# Nanobody variants against a bacterial isochorismatase-like protein

The binder covers a surface of a bacterial isochorismatase-like domain-containing protein that is built mostly from loops, with smaller contributions from helices and strands. All structures and outcomes described here are computed predictions, and none has been checked by experiment.

Target sequence: MTDLQPRSTAVVLIDLQHGILARELAPHPAAHVVANAARLTAAWRAAGATVVYVRVALGDIHTHVVDRPRARPDSFPANACDILPEAGMREGDFLVTKRQWGAFHATELDQILRRRGIRTIILGGVATNIGVETTARAAHDLGYDIVFAEDATSTLTADMHRFAFEQMFPTMGRVRSTDQLLAALPA

Starting nanobody (VHH) sequence: AVQLQASGGGFVQPGGSLRLSCAASGFTIRGRAFGWFRQAPGKEREFVSYIGVIGGYTVYADSVKGRFTISRDNSKNTVYLQMNSLRAEDTATYYCAKIRGPGFYWPLDGVDYWGQGTQVTVSS

Predicted structure:
């Protein structure tokens, strides 16, 4: 893991926002995901990495015709799309708003990363097999190297997370723990 | 055995206050989400309030915003509903529930466990 250069690395965290984290998550509880995300961003920011928090505009998600439609709530709390303070976002970090699963489509994410010379993305957040995986697949197609922060990532069920991390993500990048990614920083 | 025991209901005059308690046994409430629901005679059970797993995230039905406050005490393994400025239309059986997430209309955000109901009657 010594090949990671902070100045060409971005930490990208998907949907660590009130309305997404208000539910139970598996296998990693929401509090653990948020704490690990804060540890990752603090250390990598201090080393000169780019830090991006992505949020989804819950009221603007397009509705598709599907066999398992998602019911919409009657209203959202005002803070539903705000990043949790515990996730560690700081002045100078980037905040990207998406209106769908993937963080790259129709957002400024690729422009931010290219302008800053980013070659590698450390990726985490919620949900493993939805927004995180969609973002990973797009990053893969765009030519980014990916390092997945397994314990800063979670989803609806342990089985969904396990399939992604055991079968899919190793074919798109490298899988590491938060502790391994902290240990990877240059002395 | 997993149980949710709601209590604290009673008779109260309009404008009055009550605090409902929902004591959990058989599991810890830390890291879990809860809701309050109510059912008036002849009506369907309706959402009242929700408290999320972290960050103090709370949701209220429009009919109770500003009057009701949901809270939790992890050390007492108990969820509360403080009801102020009570009105006749608040008369109902109140139920607490362990739930998976916000937006109780989503298939994945259903109720895992219902508590026993406690009656609230608001009448002059």
């Amino acid at each position: 893991m010594t090949d990671l250069q902070p100045r060409s690395t971005a930490v990208v965290l998907i949907d660590l926002q009130h309305g997404i984290l208000a539910r139970e998550l598996a296998p990693h509880p929401a509090a653990h995901v948020v704490a690990n995300a804060a540890r990752l961003t603090a250390a990598w920011r201090a080393a000169g990495a780019t830090v991006v928090y992505v949020r989804v505009a819950l009221g603007d998600i397009h509705t598709h015709v599907v066999d398992r439609p998602r019911a919409r709530p009657d209203s959202f709390p005002a803070n539903a799309c705000d990043i949790l303070p515990e996730a560690g976002m700081r002045e100078g970090d980037f905040l990207v708003t998406k209106r769908q699963w993937g963080a790259f489509h129709a957002t400024e994410l690729d422009q931010i990363l290219r302008r800053r010379g980013i070659r590698t993305i450390i990726l985490g957040g919620v949900a493993t097999n939805i927004g995180v995986e969609t973002t990973a697949r797009a990053a893969h197609d765009l030519g980014y190297d990916i390092v997945f922060a397994e314990d800063a990532t979670s989803t609806l069920t342990a089985d969904m997370h396990r399939f992604a991390f055991e079968q899919m993500f190793p074919t798109m990048g490298r899988v590491r723990s938060t502790d391994q990614l902290l240990a990877a920083l240059p002395a | 055995a997993v149980q949710l025991q709601a209590s604290g209901g009673g008779f109260v005059q309009p404008g009055g206050s009550l605090r409902l308690s929902c004591a959990a046994s058989g599991f810890t409430i830390r890291g879990r989400a809860f809701g309050w629901f109510r059912q008036a005679p002849g009506k369907e059970r309706e959402f009242v309030s929700y408290i999320g797993v972290i960050g103090g995230y709370t949701v209220y039905a429009d009919s109770v915003k500003g009057r009701f406050t949901i809270s939790r005490d992890n050390s007492k393994n108990t969820v509360y509903l403080q009801m102020n400025s009570l009105r006749a239309e608040d008369t109902a059986t109140y139920y607490c529930a362990k739930i998976r997430g916000p937006g109780f209309y989503w298939p994945l955000d259903g109720v895992d466990y219902w508590g026993q109901g406690t009656q609230v009657t608001v009448s002059s």

Residues are numbered sequentially along each chain, not by an antibody scheme. Edits always refer to the binder, whose variable loops are CDR1, CDR2 and CDR3. The starting design is the first running best.

## 1. Y57D

For binding to the target, Y57D in CDR2 is predicted to be detrimental. A short acidic side chain replaces an aromatic one, but neither design can be placed reliably on the target, so contacts cannot explain the decline.

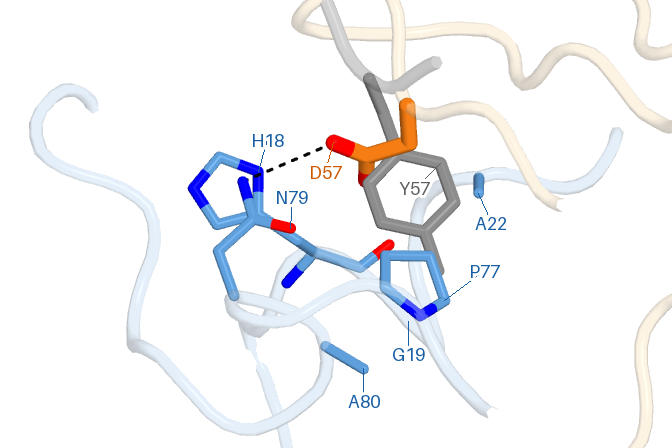
Y57D near target H18, G19, A22, P77 and A80, with the old side chain in gray, the new one in orange and target residues in blue. Only one of the repeated predictions is pictured each time, with dashes for its possible hydrogen bonds; the discussion ignores those that don't recur across predictions.

## 2. K98N

Judged against the running best, K98N in CDR3 confers essentially no change in predicted binding. Removing this positive charge leaves the binding mode uncertain, and the edit is not kept.

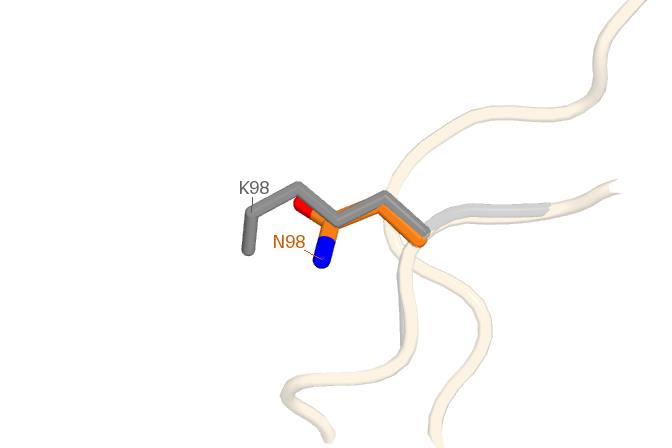
K98N, with the old binder laid onto the new pose and no target residue near enough to draw.

## 3. I99E

With I99E in CDR3, the binder is expected to bind less tightly. A carboxylate replaces a hydrophobic side chain, but there is still no dependable interface to interpret. I99 stays.

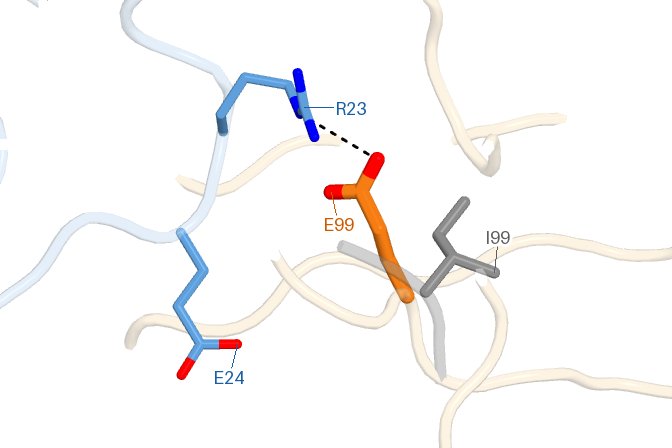
I99E near target R23 and E24, with the old binder laid onto the new pose.

## 4. I99M

Predicted affinity after I99M is about unchanged. Methionine preserves the hydrophobic character that glutamate removes, which may be why it is tolerated. The binder's placement remains unresolved, and the starting design stays the running best.

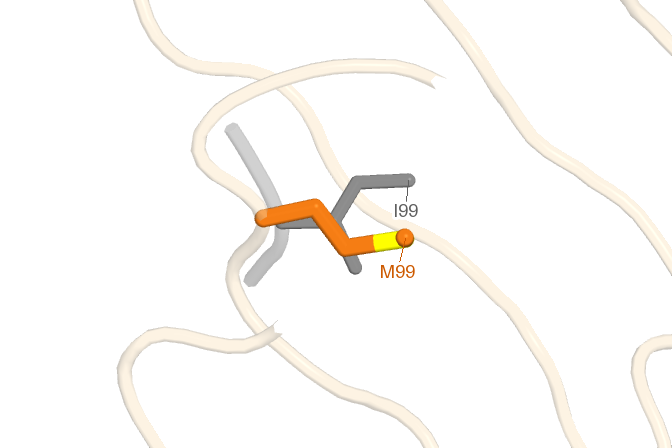
I99M, with no target residue near enough to draw.

## 5. V53F

Incorporating V53F in CDR2 is predicted to reduce affinity. The side chain grows while staying nonpolar, and neither design offers trustworthy contacts to account for the result. The edit is dropped.

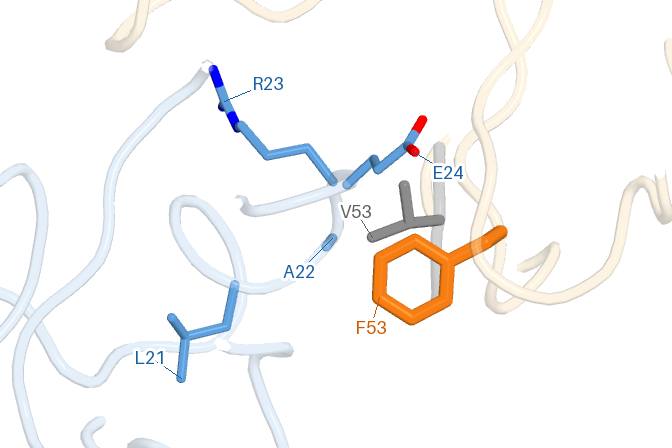
V53F near target L21, A22, R23 and E24, with the old binder laid onto the new pose.

## 6. V53S

For binding to the target, V53S is predicted to be strongly beneficial. The binder now adopts a well-defined pose, in which S53 hydrogen-bonds to the backbone of target L21 and R23 and rests against R23. A small hydroxyl-bearing side chain probably suits this stretch of main chain, whose polar groups neither valine nor phenylalanine can satisfy. This design becomes the running best.

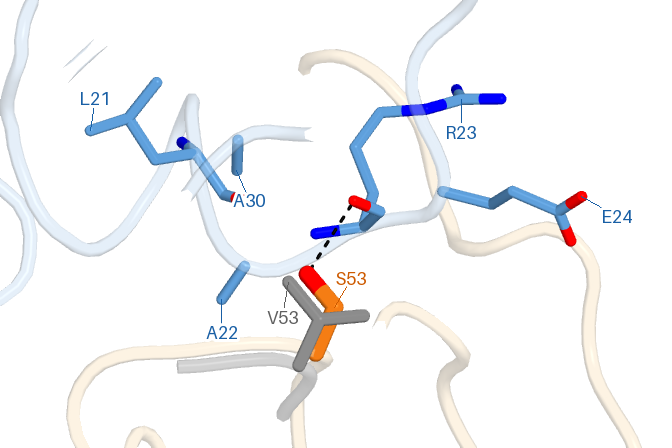
V53S beside target L21, A22, R23, E24 and A30.

## 7. P102F

Judged against the running best, P102F in CDR3 confers improved predicted binding. Neither residue contacts the target consistently in this comparison. Nearby, however, the backbone of binder R100 gains a hydrogen bond to target R23, and binder F104 gains contact with target R72. The effect may be indirect, with the loop settling differently once proline's backbone constraint is gone. P102F is carried forward.

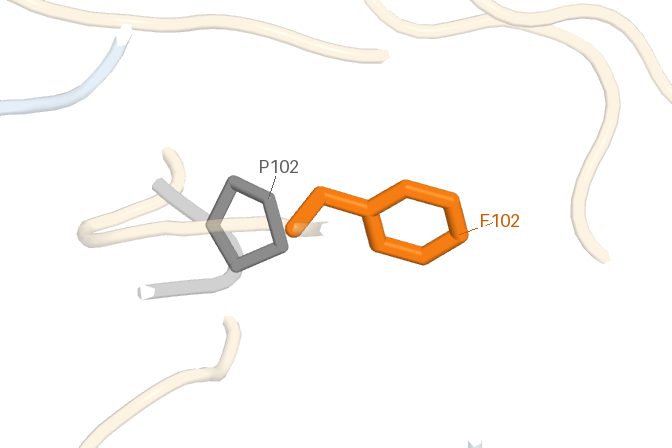
P102F, with no target residue within drawing range.

## 8. G55L and Y57R

With G55L and Y57R in CDR2, the binder is expected to bind far less tightly. In the running best, G55 only grazes target H18, while Y57 lies against target H18, G19, A22, P77 and A80. The edited binder has no well-defined pose. Leucine may crowd the interface, or arginine may suit this largely nonpolar patch poorly; the two effects cannot be separated. Neither edit is kept.

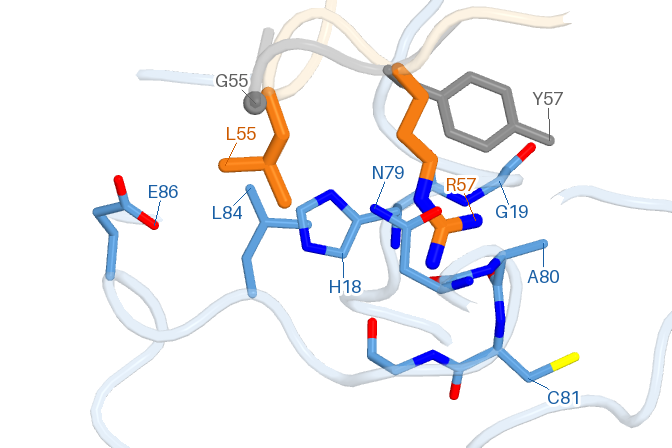
G55L and Y57R laid onto the earlier design's pose, near target H18, G19, A80, D82 and L84.

## 9. G101Q

Predicted affinity after G101Q in CDR3 is sharply reduced. Glutamine makes fuller contact with target R23 than glycine does, but the binder shifts. The backbone of binder R100 loses its hydrogen bonds to target R23 and E24, and that of binder F104 loses its bond to target R70. Glycine probably permits a loop shape that matters more than the added contact, and it is retained.

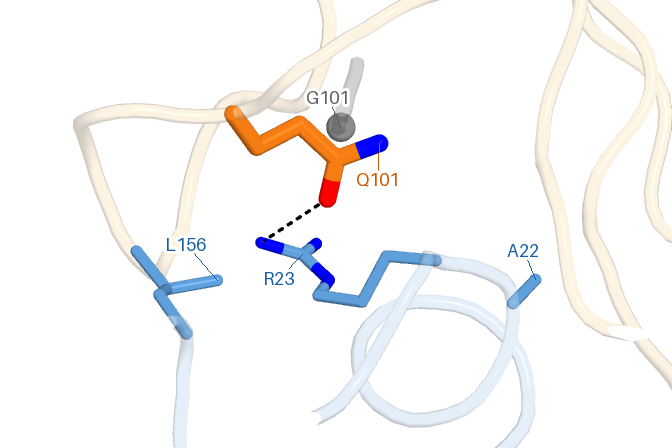
G101Q beside target A22, R23 and L156.

## 10. R100Y and G101W

Incorporating R100Y and G101W is predicted to reduce affinity greatly. Beforehand, binder R100 bonds through its backbone to target R23 and E24, and G101 just brushes R23. Afterwards, the binder cannot be positioned reliably. This fits a need for glycine at 101, although R100Y may contribute. Both edits are discarded.

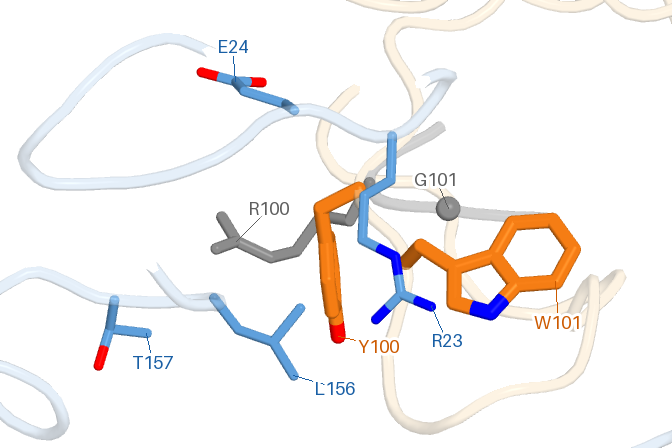
R100Y and G101W near target R23, E24, L156 and T157.

## 11. Y57F and W106F

For binding to the target, the combination of Y57F and W106F is predicted to be beneficial. F57 keeps tyrosine's contacts with target H18, G19, A22, P77 and A80. In CDR3, F106 keeps tryptophan's contacts with target I20, R23, A127, I130 and L156, but no longer reaches V126. Both edits remove a polar group while preserving an aromatic ring, which may suit these mostly nonpolar sites. This comparison alone cannot divide the credit, and both are carried forward.

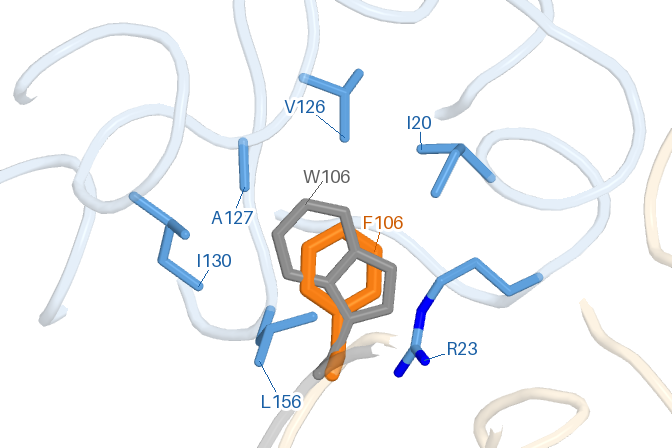
W106F among target I20, R23, V126, A127, I130 and L156.

## 12. F106D

Judged against the running best, F106D confers diminished predicted binding. Of the ring's target partners, aspartate retains only L156. Neighboring binder Y105 also loses its contact with target V56 and its hydrogen bond to target K98. Despite the nearby positive charge of target R23, the site appears to favor hydrophobic bulk over a short acid. F106 stays.

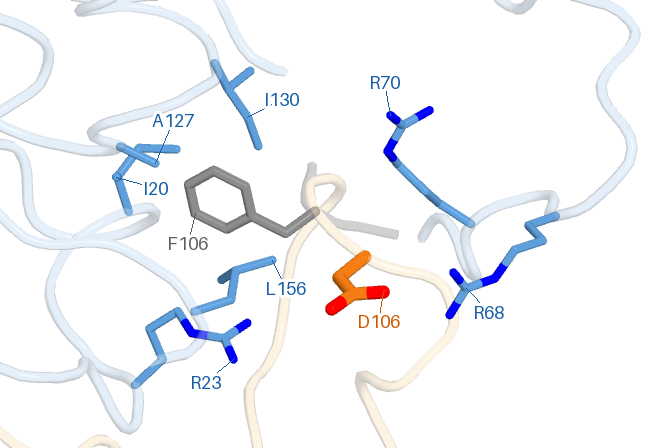
F106D near target I20, R23, R68, R70, I130 and L156.

## 13. R100N and F104W

With R100N and F104W in CDR3, the binder is expected to bind less tightly. N100 preserves the main-chain hydrogen bond with target E24. W104 still meets target L58, P73 and F76 and keeps its backbone bond to R70, but trades G19 for P77. Elsewhere, binder S53 gains hydrogen bonding to target A22 while losing its packing against R23, and binder P107 reaches target L156. These mixed changes do not clearly explain the decline or implicate one edit, and neither is kept.

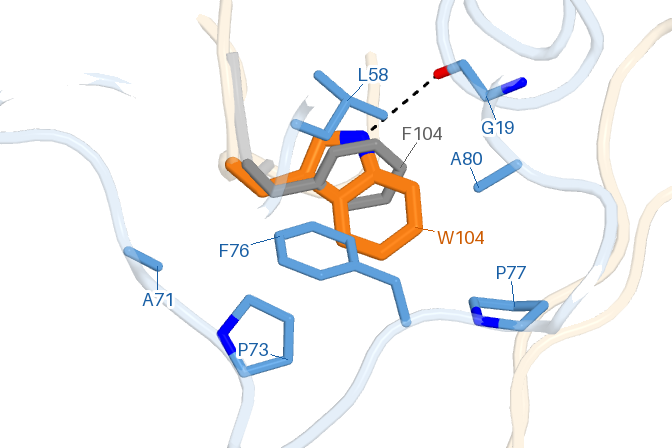
F104W among target G19, L58, P73, F76 and P77.

## 14. G31N and F106W

Predicted affinity after G31N and F106W is about unchanged. In CDR1, G31 lightly touches target R23 and E24, whereas N31 rests against target P29. W106 meets the same target residues as F106. Unless the edits offset each other, either ring seems acceptable at 106. The running best keeps G31 and F106.

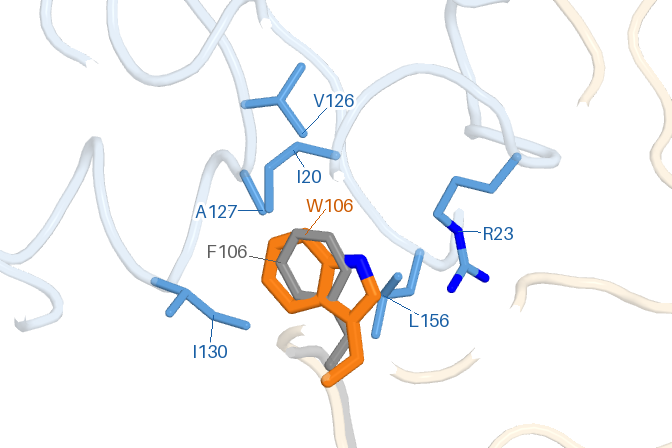
F106W among target I20, R23, V126, A127, I130 and L156.

## 15. F57H

Incorporating F57H is predicted to reduce affinity greatly. The phenyl ring covers target H18, G19, A22, P77 and A80, whereas the histidine design has no dependable binding mode. Histidine is smaller and more polar, which suggests that aromaticity alone is insufficient here. The edit is dropped.

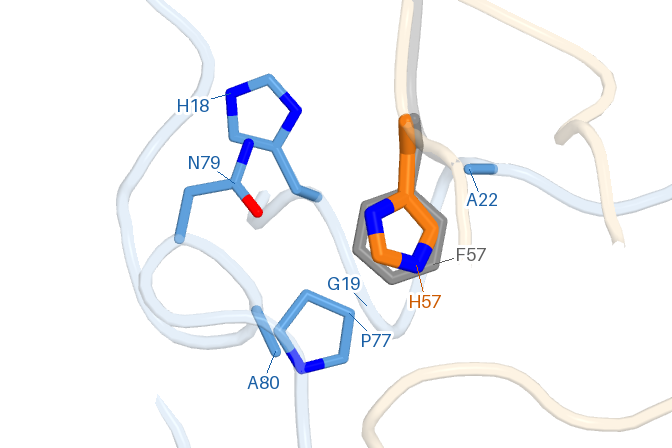
F57H laid onto the earlier design's pose, near target H18, G19, A22, P77 and A80.

## 16. F57Y

For binding to the target, F57Y is predicted to be detrimental. Tyrosine touches the same target residues as phenylalanine, although binder F104 loses contact with target L58. The hydroxyl may be costly to bury without a hydrogen-bond partner, or may nudge the interface. This single reversal supports a contribution from Y57F in design 11, and F57 stays.

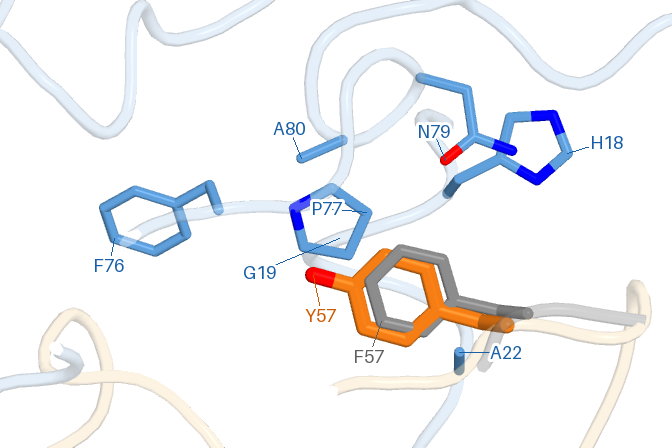
F57Y beside target H18, G19, A22, F76, P77 and A80.

## 17. S53L

Judged against the running best, S53L confers greatly diminished predicted binding. Leucine lies against target A22, R23 and E24 but cannot make serine's side-chain hydrogen bonds. Binder R32 loses its salt bridge to target E24, and binder I54 loses contact with target L21 and A30. New contacts from binder D62 to target D74 and from binder Y105 to the backbone of target Q100 do not compensate. Together with the valine and phenylalanine designs, this suggests that position 53 needs a small polar residue. S53 is retained.

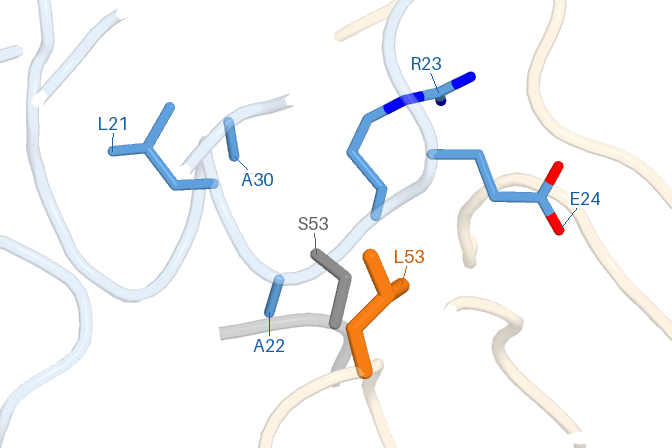
S53L beside target L21, A22, R23, E24 and A30.

## Overall best design

Design 11 is the overall best. It carries V53S, Y57F, P102F and W106F, has a confidently modelled interface, and is predicted to bind far better than the starting design.

Final sequence: AVQLQASGGGFVQPGGSLRLSCAASGFTIRGRAFGWFRQAPGKEREFVSYIGSIGGFTVYADSVKGRFTISRDNSKNTVYLQMNSLRAEDTATYYCAKIRGFGFYFPLDGVDYWGQGTQVTVSS

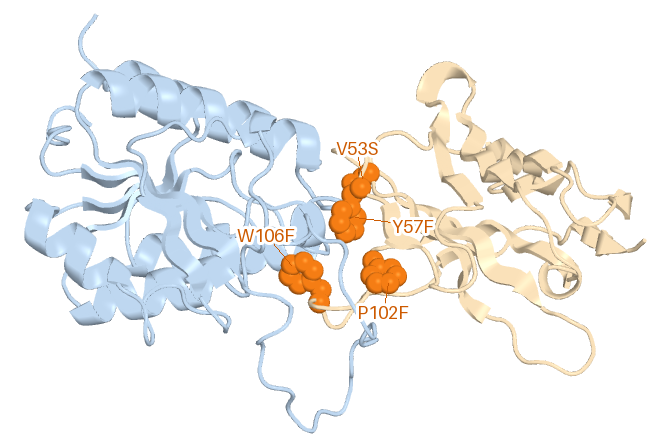
The whole final complex, with the target in pale blue, the binder in pale orange and side chains that differ from the start as orange spheres.

## What this target wants from a binder

In CDR2, the predictions favor serine at 53, where a small hydroxyl reaches the backbone of target L21 and R23. At 57 they favor phenylalanine over tyrosine, and far over histidine, against the patch around target A22, P77 and A80. Binder I54, which is never varied, adds hydrophobic contact with target L21, A22, A30, A31 and L84.

In CDR3, they favor glycine at 101 and phenylalanine over proline at 102, which touches target P73 in the final complex. An aromatic run carries much of the remaining interface. Binder F104 meets target G19, L58, P73 and F76, while binder Y105 lies against target I20, V56, L58, I61 and W101. Phenylalanine at 106, or probably tryptophan, covers the site around target I130 and L156.

The modelled interface also pairs binder R32 and K98 with target E24, and binder D109 with target R23, although no edit tests these salt bridges directly in the settled pose.

The predictions disfavor nonpolar side chains at 53, charged or more polar ones at 57, added bulk at 101, and acidic residues at 99 or 106. More generally, they favor preserving the hydrogen bonds along target L21 to E24 over gaining side-chain contact at their expense.